How could an antibody grip a surface where positive and negative charges lay side by side? That was the problem posed by this site on a bacterial DUF234 domain-containing protein, where lysines and acidic residues mingled across helices, strands and loops. The structures and binding effects described here may be plausible, but all were computed and none was measured.

The target sequence was: MARGLAGRGETEIDLVALNEDEKVIRFGSCKRTASKLRPDLAAFDQHVERFLGSHKEYKGWTIEKAAIAPVLGDQAERQAIEARGYLPQDLRDLTQGL

The starting antibody Fv was: VH: QVQLQQSGAELMNPGASVKISCKSTGYSFTNHSVEWVKQRPGHGLEWMGEIRPSSGISNHNEKFKGKAIFTADASSNTAYMELSSLTSEDSAVYYCARPDKDSAAALAYWGQGTLVTVSA VL: DVLMTQTPLSLPVSLGDQASISCRSSQTLLNSKGNTYLEWYLQKPGQSPKLLIYKVSTRVSGVPDRVSGSGSGTDFTLKISRVEAEDLGVYYCFQSNGDSYTFGGGTKLEIK

Backbone model:
């Protein structure tokens, strides 16, 4: 979980998490069902670019992207998400280390 | 420290294409946008556009759409610009640059420049 | 596109003089969040440009106090209170507020 979380969503972005100290911004695409994650990622990339274009304060920040569902246990699906440059996460991942 | 190392000078024939590389090294992450700048003698500096390496999405200065193509290889921390259909107006020094996270300045770190000369 | 107009094109000085460079934009650079992404760059002969000032007036670490930026809206100024040899070169203003970024035409600071 990013430190100093201040979730802020645009209409097309489910989750925005900030780490002010490290200058990292993470965008989360959230679905109720894991199978819905991958088909949306190209469109989500475009939404991220639109968000960044209107938020110049994050110019130069490290961009991280996550694909999130309540349950995402299938390792082949996780690997496919990672191949798209996204961090696969489910509730177990997000609460690890709390 | 962030460093941007560009490929060497190019002498090109009119009508050819050239591909310039920009390799990032240093302590920062490599998934920041890469900016491209043209400096033609007597014309100052022109921003050509940018690419986000993690998505491959580019944003061009409209003047350079159709002239420049931006690509990136995240595994080698290298961005590329390809110029096509070269004319004498493409003779310039080309820079890559990247923004700084603390200042939000778009062109905080600069490569050394790559001279492209298009023969008459 | 936002047009950035710098004056003068050439600024001959003696060492120790005060220098002042004007940059004017064709539209306001104050964005809806109250920020102004107006930057100043110096290019010395044979070198890449170097960032001096960002957000109108904030100096990059290592830039001396004698170099200052000011302005708002459409009118911006770079001042050097006591010019030294290391200040010579071409100064560019630059805006990165929208989707397309633009430089001013440059001002060559040179010895009389």
């Amino acid at each position: 979980m990013a430190r100093g979380l201040a979730g802020r969503g645009e209409t097309e972005i489910d989750l925005v998490a900030l780490n002010e100290d490290e200058k990292v911004i993470r965008f989360g695409s959230c679905k109720r069902t894991a199978s819905k994650l991958r088909p949306d990622l190209a469109a989500f990339d475009q939404h991220v670019e639109r968000f960044l274009g209107s938020h110049k304060e994050y110019k130069g920040w490290t961009i991280e992207k996550a694909a999130i569902a309540p349950v995402l246990g299938d390792q082949a699906e996780r690997q496919a998400i990672e191949a798209r440059g996204y961090l696969p996460q489910d509730l177990r991942d997000l609460t690890q280390g709390l | 420290q962030v460093q941007l190392q560009q490929s060497g000078a190019e002498l090109m024939n009119p009508g050819a294409s050239v591909k310039i590389s920009c390799k990032s090294t240093g302590y920062s992450f490599t998934n920041h946008s890469v900016e491209w700048v043209k400096q033609r003698p007597g014309h100052g500096l022109e921003w050509m556009g940018e690419i986000r390496p993690s998505s491959g999405i580019s944003n061009h200065n409209e003047k350079f759409k159709g002239k420049a193509i931006f690509t990136a290889d995240a595994s080698s921390n290298t961005a590329y610009m390809e110029l096509s259909s070269l004319t004498s107006e493409d003779s310039a020094v080309y820079y890559c640059a990247r923004p700084d996270k603390d200042s939000a300045a778009a062109l905080a770190y600069w490569g050394q420049g790559t001279l492209v000369t298009v023969s008459a | 596109d936002v047009l950035m107009t710098q004056t003068p094109l050439s600024l001959p000085v003696s060492l120790g003089d005060q220098a002042s460079i004007s940059c004017r934009s064709s539209q306001t650079l104050l964005n809806s969040k109250g920020n102004t992404y107006l930057e100043w760059y110096l290019q010395k002969p044979g070198q890449s440009p170097k960032l001096l000032i960002y957000k109108v007036s904030t100096r990059v670490s290592g830039v001396p106090d004698r170099v200052s930026g000011s302005g708002s809206g459409t009118d911006f100024t770079l001042k050097i209170s006591r010019v030294e040899a290391e200040d010579l070169g071409v100064y560019y203003c630059f805006q990165s507020n929208g989707d397309s970024y633009t430089f001013g035409g440059g001002t060559k600071l040179e010895i009389k």

Numbering ran sequentially along each chain. Antibody residues carry VH or VL, and all others belong to the target. Each trial was built on, and compared with, the best design so far, the template.

The first trial put serine in place of VH Ala104, which grazed Lys56, Glu57 and Lys59, and threonine in place of VL Asn97, which grazed Lys56. By the score, little changed, and the template stayed. The serine hydrogen-bonded to the Glu57 backbone, but that brought no evident gain.

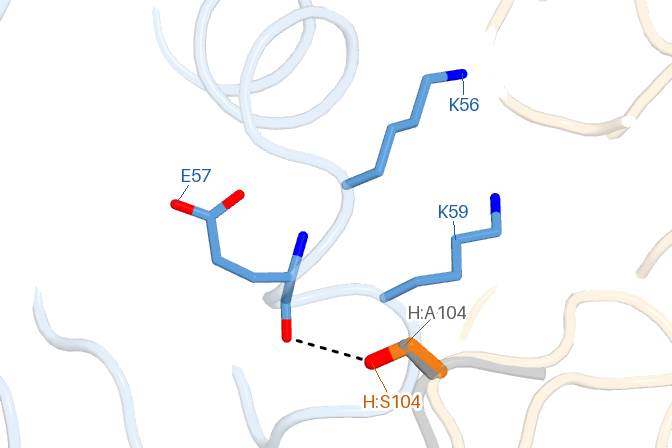
Serine in place of VH Ala104 near Lys56, Glu57 and Lys59, with the old side chain gray, the new one orange and target residues blue. Each close-up shows one of several predicted models, with close polar atoms joined by dashes; the discussion ignores those that don't recur across predictions.

The second trial repeated serine in place of VH Ala104, adding histidine in place of VH Asn31 and aspartate in place of VL Asn31. Neither asparagine had a steady contact. This design was superior by the score, and all three substitutions entered the template. The histidine rested against Thr62 and made a backbone-to-backbone hydrogen bond with Ile63, while VH Ser54 reached Lys65. The aspartate stayed clear of the target. Engaging that strand probably helped, though the histidine was never tested alone.

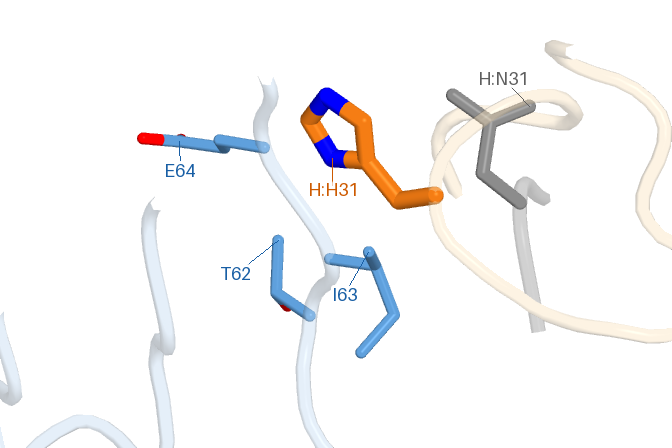
Histidine in place of VH Asn31, beside Thr62, Ile63 and Glu64.

Next came phenylalanine in place of VH Arg52, the salt-bridge partner of Glu49; aspartate in place of VH Ser55, which touched Asp45; and glutamate in place of VH Pro99, which lay against Lys59 and Gly60. The result was far inferior by the score, with no reliable binding mode predicted. Removing a positive charge and adding a negative one beside an acidic helix plausibly contributed.

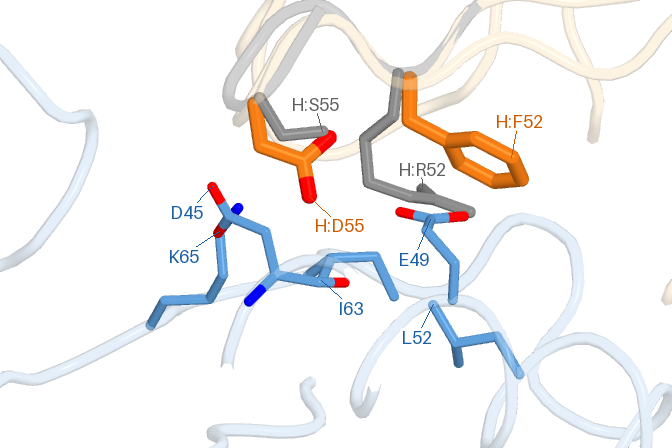
Phenylalanine in place of VH Arg52 and aspartate in place of VH Ser55, overlaid on the earlier pose near Asp45 and Glu49.

The fourth trial tried phenylalanine in place of VH Pro99 and tryptophan in place of VH Lys101, which touched Lys23 and bonded backbone to backbone with Gly60. The score marked this pair as greatly inferior. Its placement was uncertain; perhaps the rings crowded a close approach between main chains.

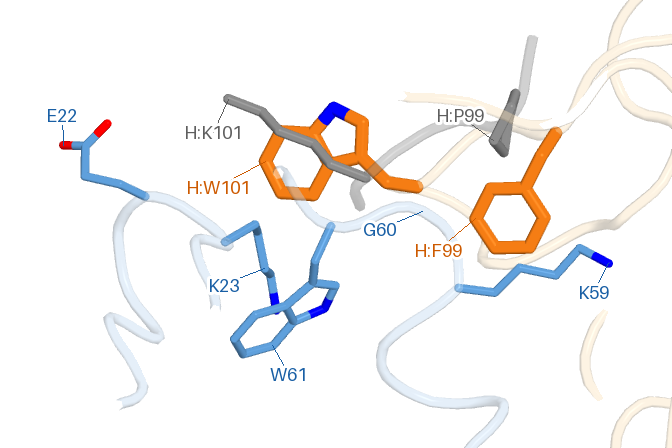
Tryptophan in place of VH Lys101 and phenylalanine in place of VH Pro99, near Lys23, Lys59, Gly60 and Trp61.

The fifth put alanine in place of VH Glu35, salt-bridged to Lys59, and tyrosine in place of VH Asp100, which skimmed Lys59 and Gly60. Arginine went in place of VL Tyr37, which leaned on Lys56 and hydrogen-bonded to the Glu57 backbone. It proved far inferior by the score, and no dependable complex emerged. Every change made the antibody more positive near the target's lysines, a likely penalty.

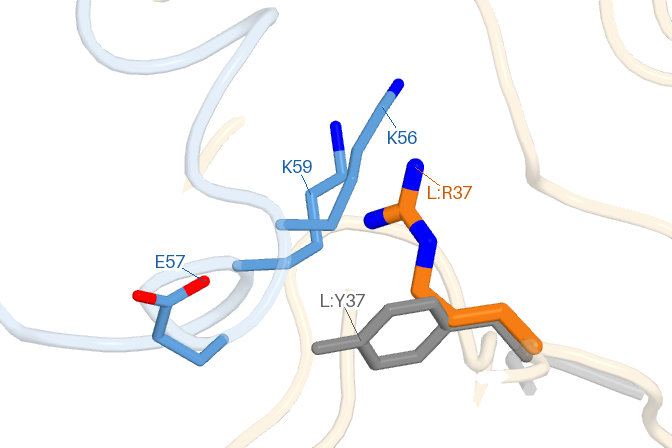
Arginine in place of VL Tyr37, overlaid on the earlier pose by Lys56, Glu57 and Lys59.

The sixth combined leucine in place of VH Asp100, valine in place of VL Tyr37, and arginine in place of VL Lys33, which touched His55 and bonded to the Ser54 backbone. By the score, it was much inferior. The arginine found Glu20, Glu57 and Tyr58, but the valine had no lasting contact and the leucine only brushed Gly60. VH Glu35 and VH Pro99 both left Lys59, so the new contacts apparently could not repay a loosened hold on that residue.

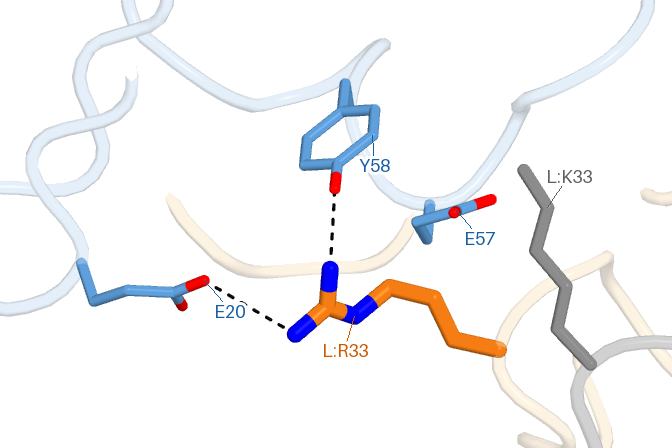
Arginine in place of VL Lys33 near Glu20, Glu57 and Tyr58, with the old binder overlaid on the new pose.

The seventh placed tyrosine in place of VH Arg52, methionine in place of VL Asp99, which grazed Gly53 and Lys56, and phenylalanine in place of VL Tyr101, which hydrogen-bonded to Lys56 and Lys59. This variant scored as far inferior and could not be positioned with confidence. Losing the charge that faced Glu49, or the hydroxyl that served the lysines, could have been responsible.

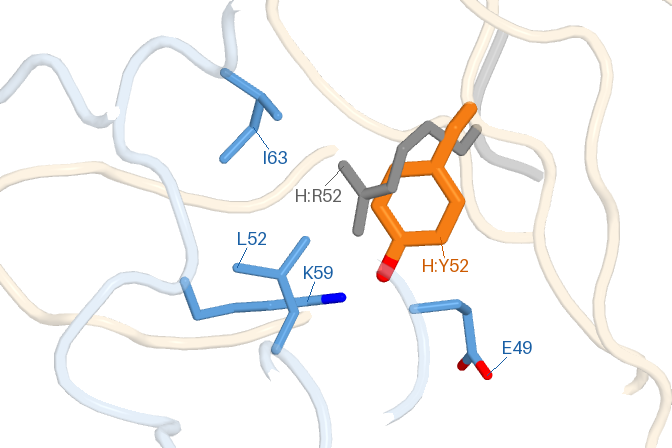
Tyrosine in place of VH Arg52, near Glu49, Leu52, Lys59 and Ile63.

The eighth paired asparagine in place of VL Lys33, the neighbor of Ser54 and His55, with threonine in place of VL Asn97. The score was about level, and neither was kept. The asparagine preserved the bond to the Ser54 backbone, and the threonine's backbone bonded to Lys56. A positive charge at VL position 33 thus seemed dispensable.

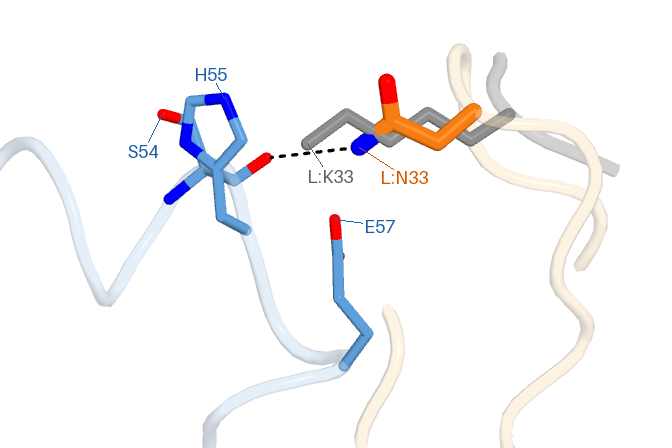
Asparagine in place of VL Lys33, beside Ser54, His55 and Glu57.

The ninth brought asparagine in place of VH His32, which hydrogen-bonded to the Gly60 and Trp61 backbones, and tryptophan in place of VL Tyr101, the partner of Lys56 and Lys59. It was inferior by the score. The asparagine still touched Gly60 and the tryptophan Lys59, but their hydrogen bonds were gone, as were those to Ile63 and Lys65. Mere contact seemed a poor exchange for polar pairing.

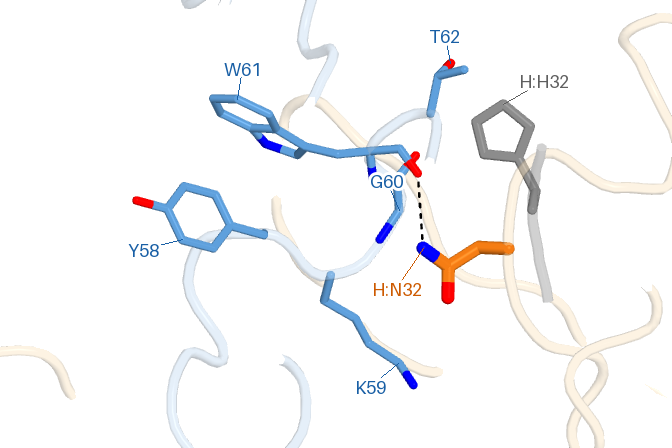
Asparagine in place of VH His32, near Gly60, Trp61 and Thr62.

The tenth used glycine in place of VH Glu50, salt-bridged to Lys59, and isoleucine in place of VH Ser55, beside Asp45. The score put it far below the template. The isoleucine added contact with Val48, but the glycine reached nothing, and VH Glu35 also lost its bridge. Stripping Lys59 of its acidic partners was the likeliest cause, although backbone bonds to Trp61 and Ile63 disappeared too.

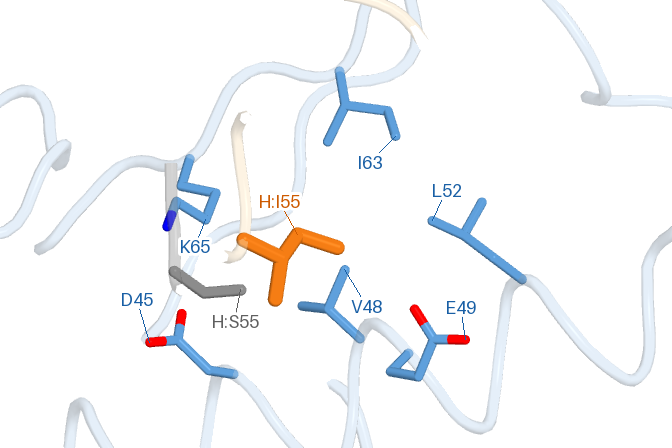
Isoleucine in place of VH Ser55, near Asp45, Val48 and Glu49.

The eleventh introduced glutamine in place of VH Pro99, against Lys59 and Gly60, and tyrosine in place of VL Gly98, whose backbone bonded to Lys56. It came out markedly inferior by the score. The glutamine bonded to the Gly60 backbone, but the tyrosine merely skimmed Lys56, and the VH Glu35 bridge and the bond to Lys65 vanished. Proline and glycine may have maintained loop shapes that their replacements could not.

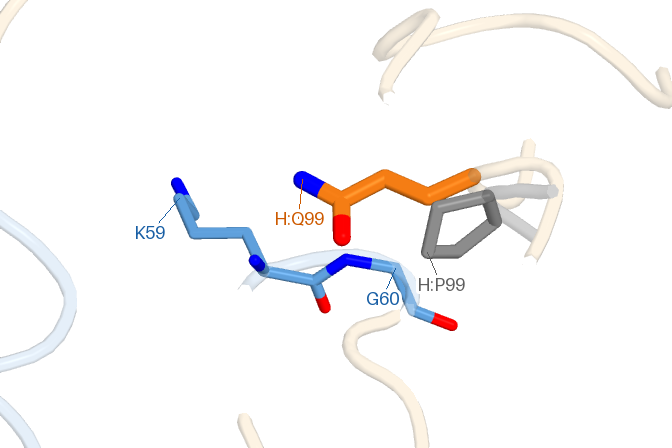
Glutamine in place of VH Pro99, beside Lys59 and Gly60.

The twelfth tested tyrosine in place of VH Lys101, by Lys23 and Gly60, with serine in place of VL Lys33, by Ser54 and His55. Judged by the score, it was far inferior, and its binding mode was unresolved. Since asparagine had been tolerated at VL position 33, suspicion fell more on another ring at VH position 101.

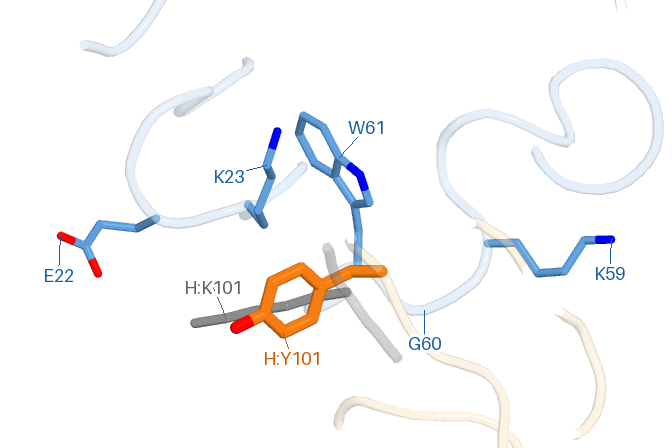
Tyrosine in place of VH Lys101, near Glu22, Lys23, Gly60 and Trp61.

The thirteenth had valine in place of VH Arg52, serine in place of VH Asp102, which grazed Lys23, and aspartate in place of VL Tyr37. The design was heavily inferior by the score, with no trustworthy placement. Short side chains presumably could neither replace the bridge to Glu49 nor cover Lys56.

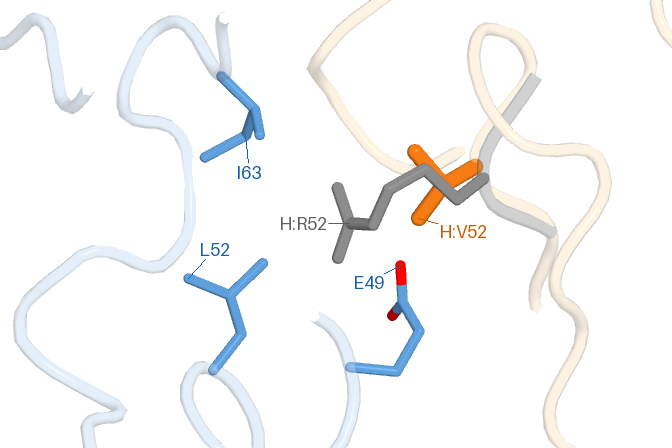
Valine in place of VH Arg52, overlaid on the earlier pose near Glu49, Leu52 and Ile63.

The fourteenth put proline in place of VH Ala105, which had no steady contact, and threonine in place of VL Asn97, at the edge of Lys56. The score found it superior, and both substitutions joined the template. The proline nestled against Lys56 and Lys59, and VH Ser104 gained hydrogen bonds to their backbones. This came despite losses, including the VH Glu35 bridge and the bond from VH His32 to Gly60. The threonine had accompanied unchanged scores before, so the proline probably mattered more, perhaps by bracing the loop.

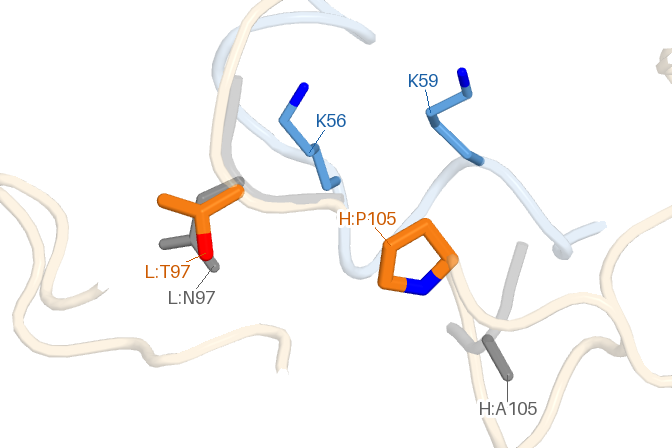
Proline in place of VH Ala105 and threonine in place of VL Asn97 near Lys56 and Lys59, with the old binder overlaid on the new pose.

The fifteenth tried tyrosine in place of VL Asn35, which brushed Glu57, and phenylalanine in place of VL Tyr37, which touched Lys56 and now hydrogen-bonded to Glu57. The score hardly moved, so the template stood. Both rings lay against Glu57, the phenylalanine retained Lys56, and the VH Glu35 bridge returned. At VL position 37, the ring appeared more important than the hydroxyl.

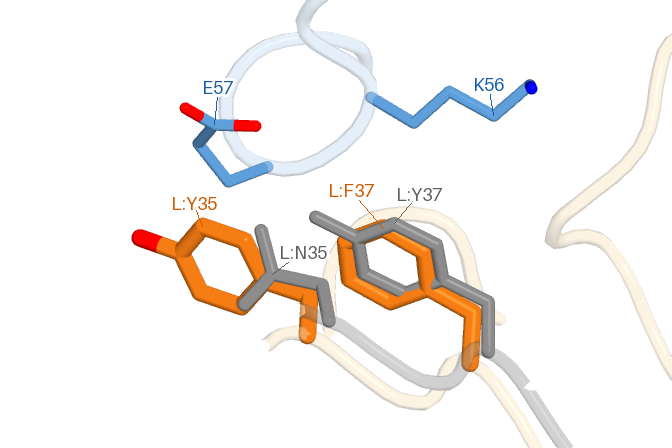
Phenylalanine in place of VL Tyr37 and tyrosine in place of VL Asn35, by Lys56 and Glu57.

The sixteenth set tyrosine in place of VH Pro105, against Lys56 and Lys59; glutamate in place of VL Thr97, grazing Lys56; and proline in place of VL Tyr101, bonded to Lys59. Far inferior was the score's verdict. The new tyrosine touched both lysines and the glutamate's backbone bonded to Lys56. However, the new proline made no steady contact, and VH Ser104 lost the Glu57 and Lys59 backbones. Those missing hydrogen bonds probably outweighed the gains.

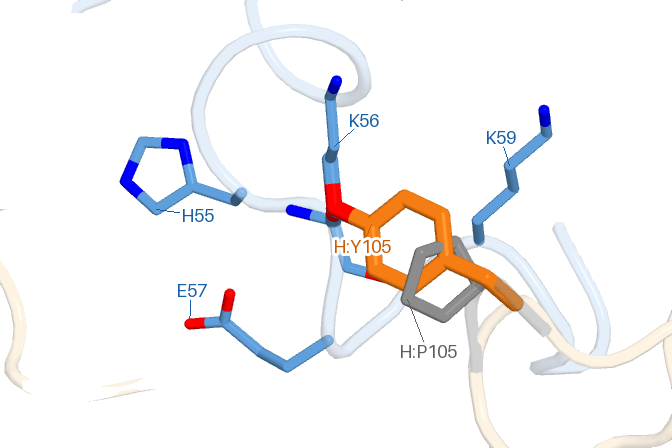
Tyrosine in place of VH Pro105, near His55, Lys56, Glu57 and Lys59.

The seventeenth put alanine in place of VL Ser96, isoleucine in place of VL Thr97 and glutamate in place of VL Asp99, all in light contact with Lys56. It was neither superior nor inferior to any real degree, and was not kept. The alanine and isoleucine bonded to Lys56 through their backbones, while the glutamate remained peripheral, suggesting that these side chains mattered little.

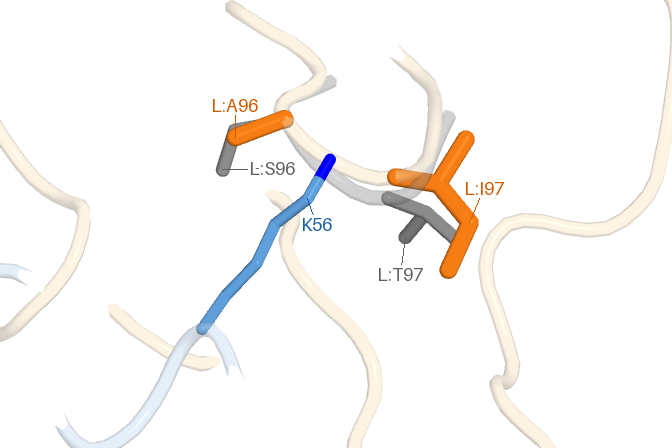
Isoleucine in place of VL Thr97 and alanine in place of VL Ser96, beside Lys56.

The eighteenth combined glycine in place of VH Ser33, which grazed Lys59; tryptophan in place of VH Ser55, beside Asp45; and tyrosine in place of VL Gly98, bonded to Lys56. By the score, the combination was inferior. The tryptophan spread over Ile63, Lys65, Gly85 and Tyr86, but the glycine lost touch, bonds to Lys56, Gly60 and Lys65 broke, and VH Glu50 came close to the like-charged Glu49. Extra surface apparently did not offset the disturbed polar contacts.

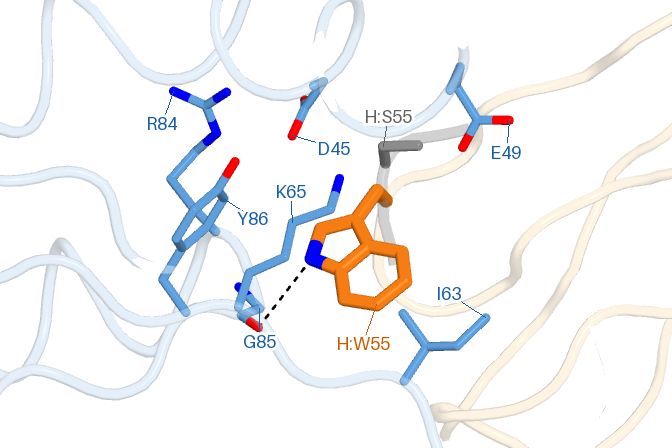
Tryptophan in place of VH Ser55, near Ile63, Lys65, Gly85 and Tyr86.

The best design overall was therefore that of the fourteenth trial, carrying VH His31, VH Ser104, VH Pro105, VL Asp31 and VL Thr97. It was far superior to the start by the score, with a confidently predicted interface.

Its sequence was: VH: QVQLQQSGAELMNPGASVKISCKSTGYSFTHHSVEWVKQRPGHGLEWMGEIRPSSGISNHNEKFKGKAIFTADASSNTAYMELSSLTSEDSAVYYCARPDKDSSPALAYWGQGTLVTVSA VL: DVLMTQTPLSLPVSLGDQASISCRSSQTLLDSKGNTYLEWYLQKPGQSPKLLIYKVSTRVSGVPDRVSGSGSGTDFTLKISRVEAEDLGVYYCFQSTGDSYTFGGGTKLEIK

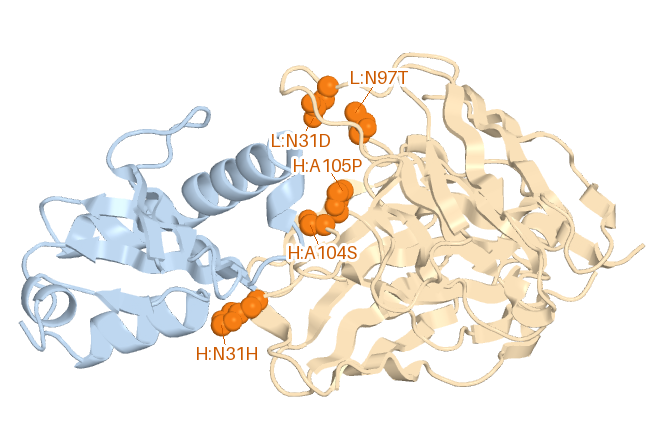
The final complex, with the target pale blue, the binder pale orange and side chains that differ from the start as orange spheres.

What, then, did this target want? The predictions favored a close polar fit along Lys56 through Ile63, much of it to the backbone. VH His31 and VH His32 followed the Trp61 to Ile63 stretch, while the small hydroxyl-bearing VH Ser104 and the rigid VH Pro105 met the segment around Lys59. That lysine was best served by an acid at VH position 50 and tyrosine at VL position 101, whereas the VH Glu35 bridge seemed optional. The predictions also favored arginine at VH position 52 opposite Glu49, an aromatic ring at VL position 37 against Lys56, and keeping VH Pro99 and VL Gly98. VL positions 96, 97 and 99 tolerated some variation.

The changes to avoid, with the caution that substitutions always came in groups, were rings at VH positions 99 and 101, removal of the charges facing Glu49 and Lys59, and added bulk bought at the cost of existing hydrogen bonds.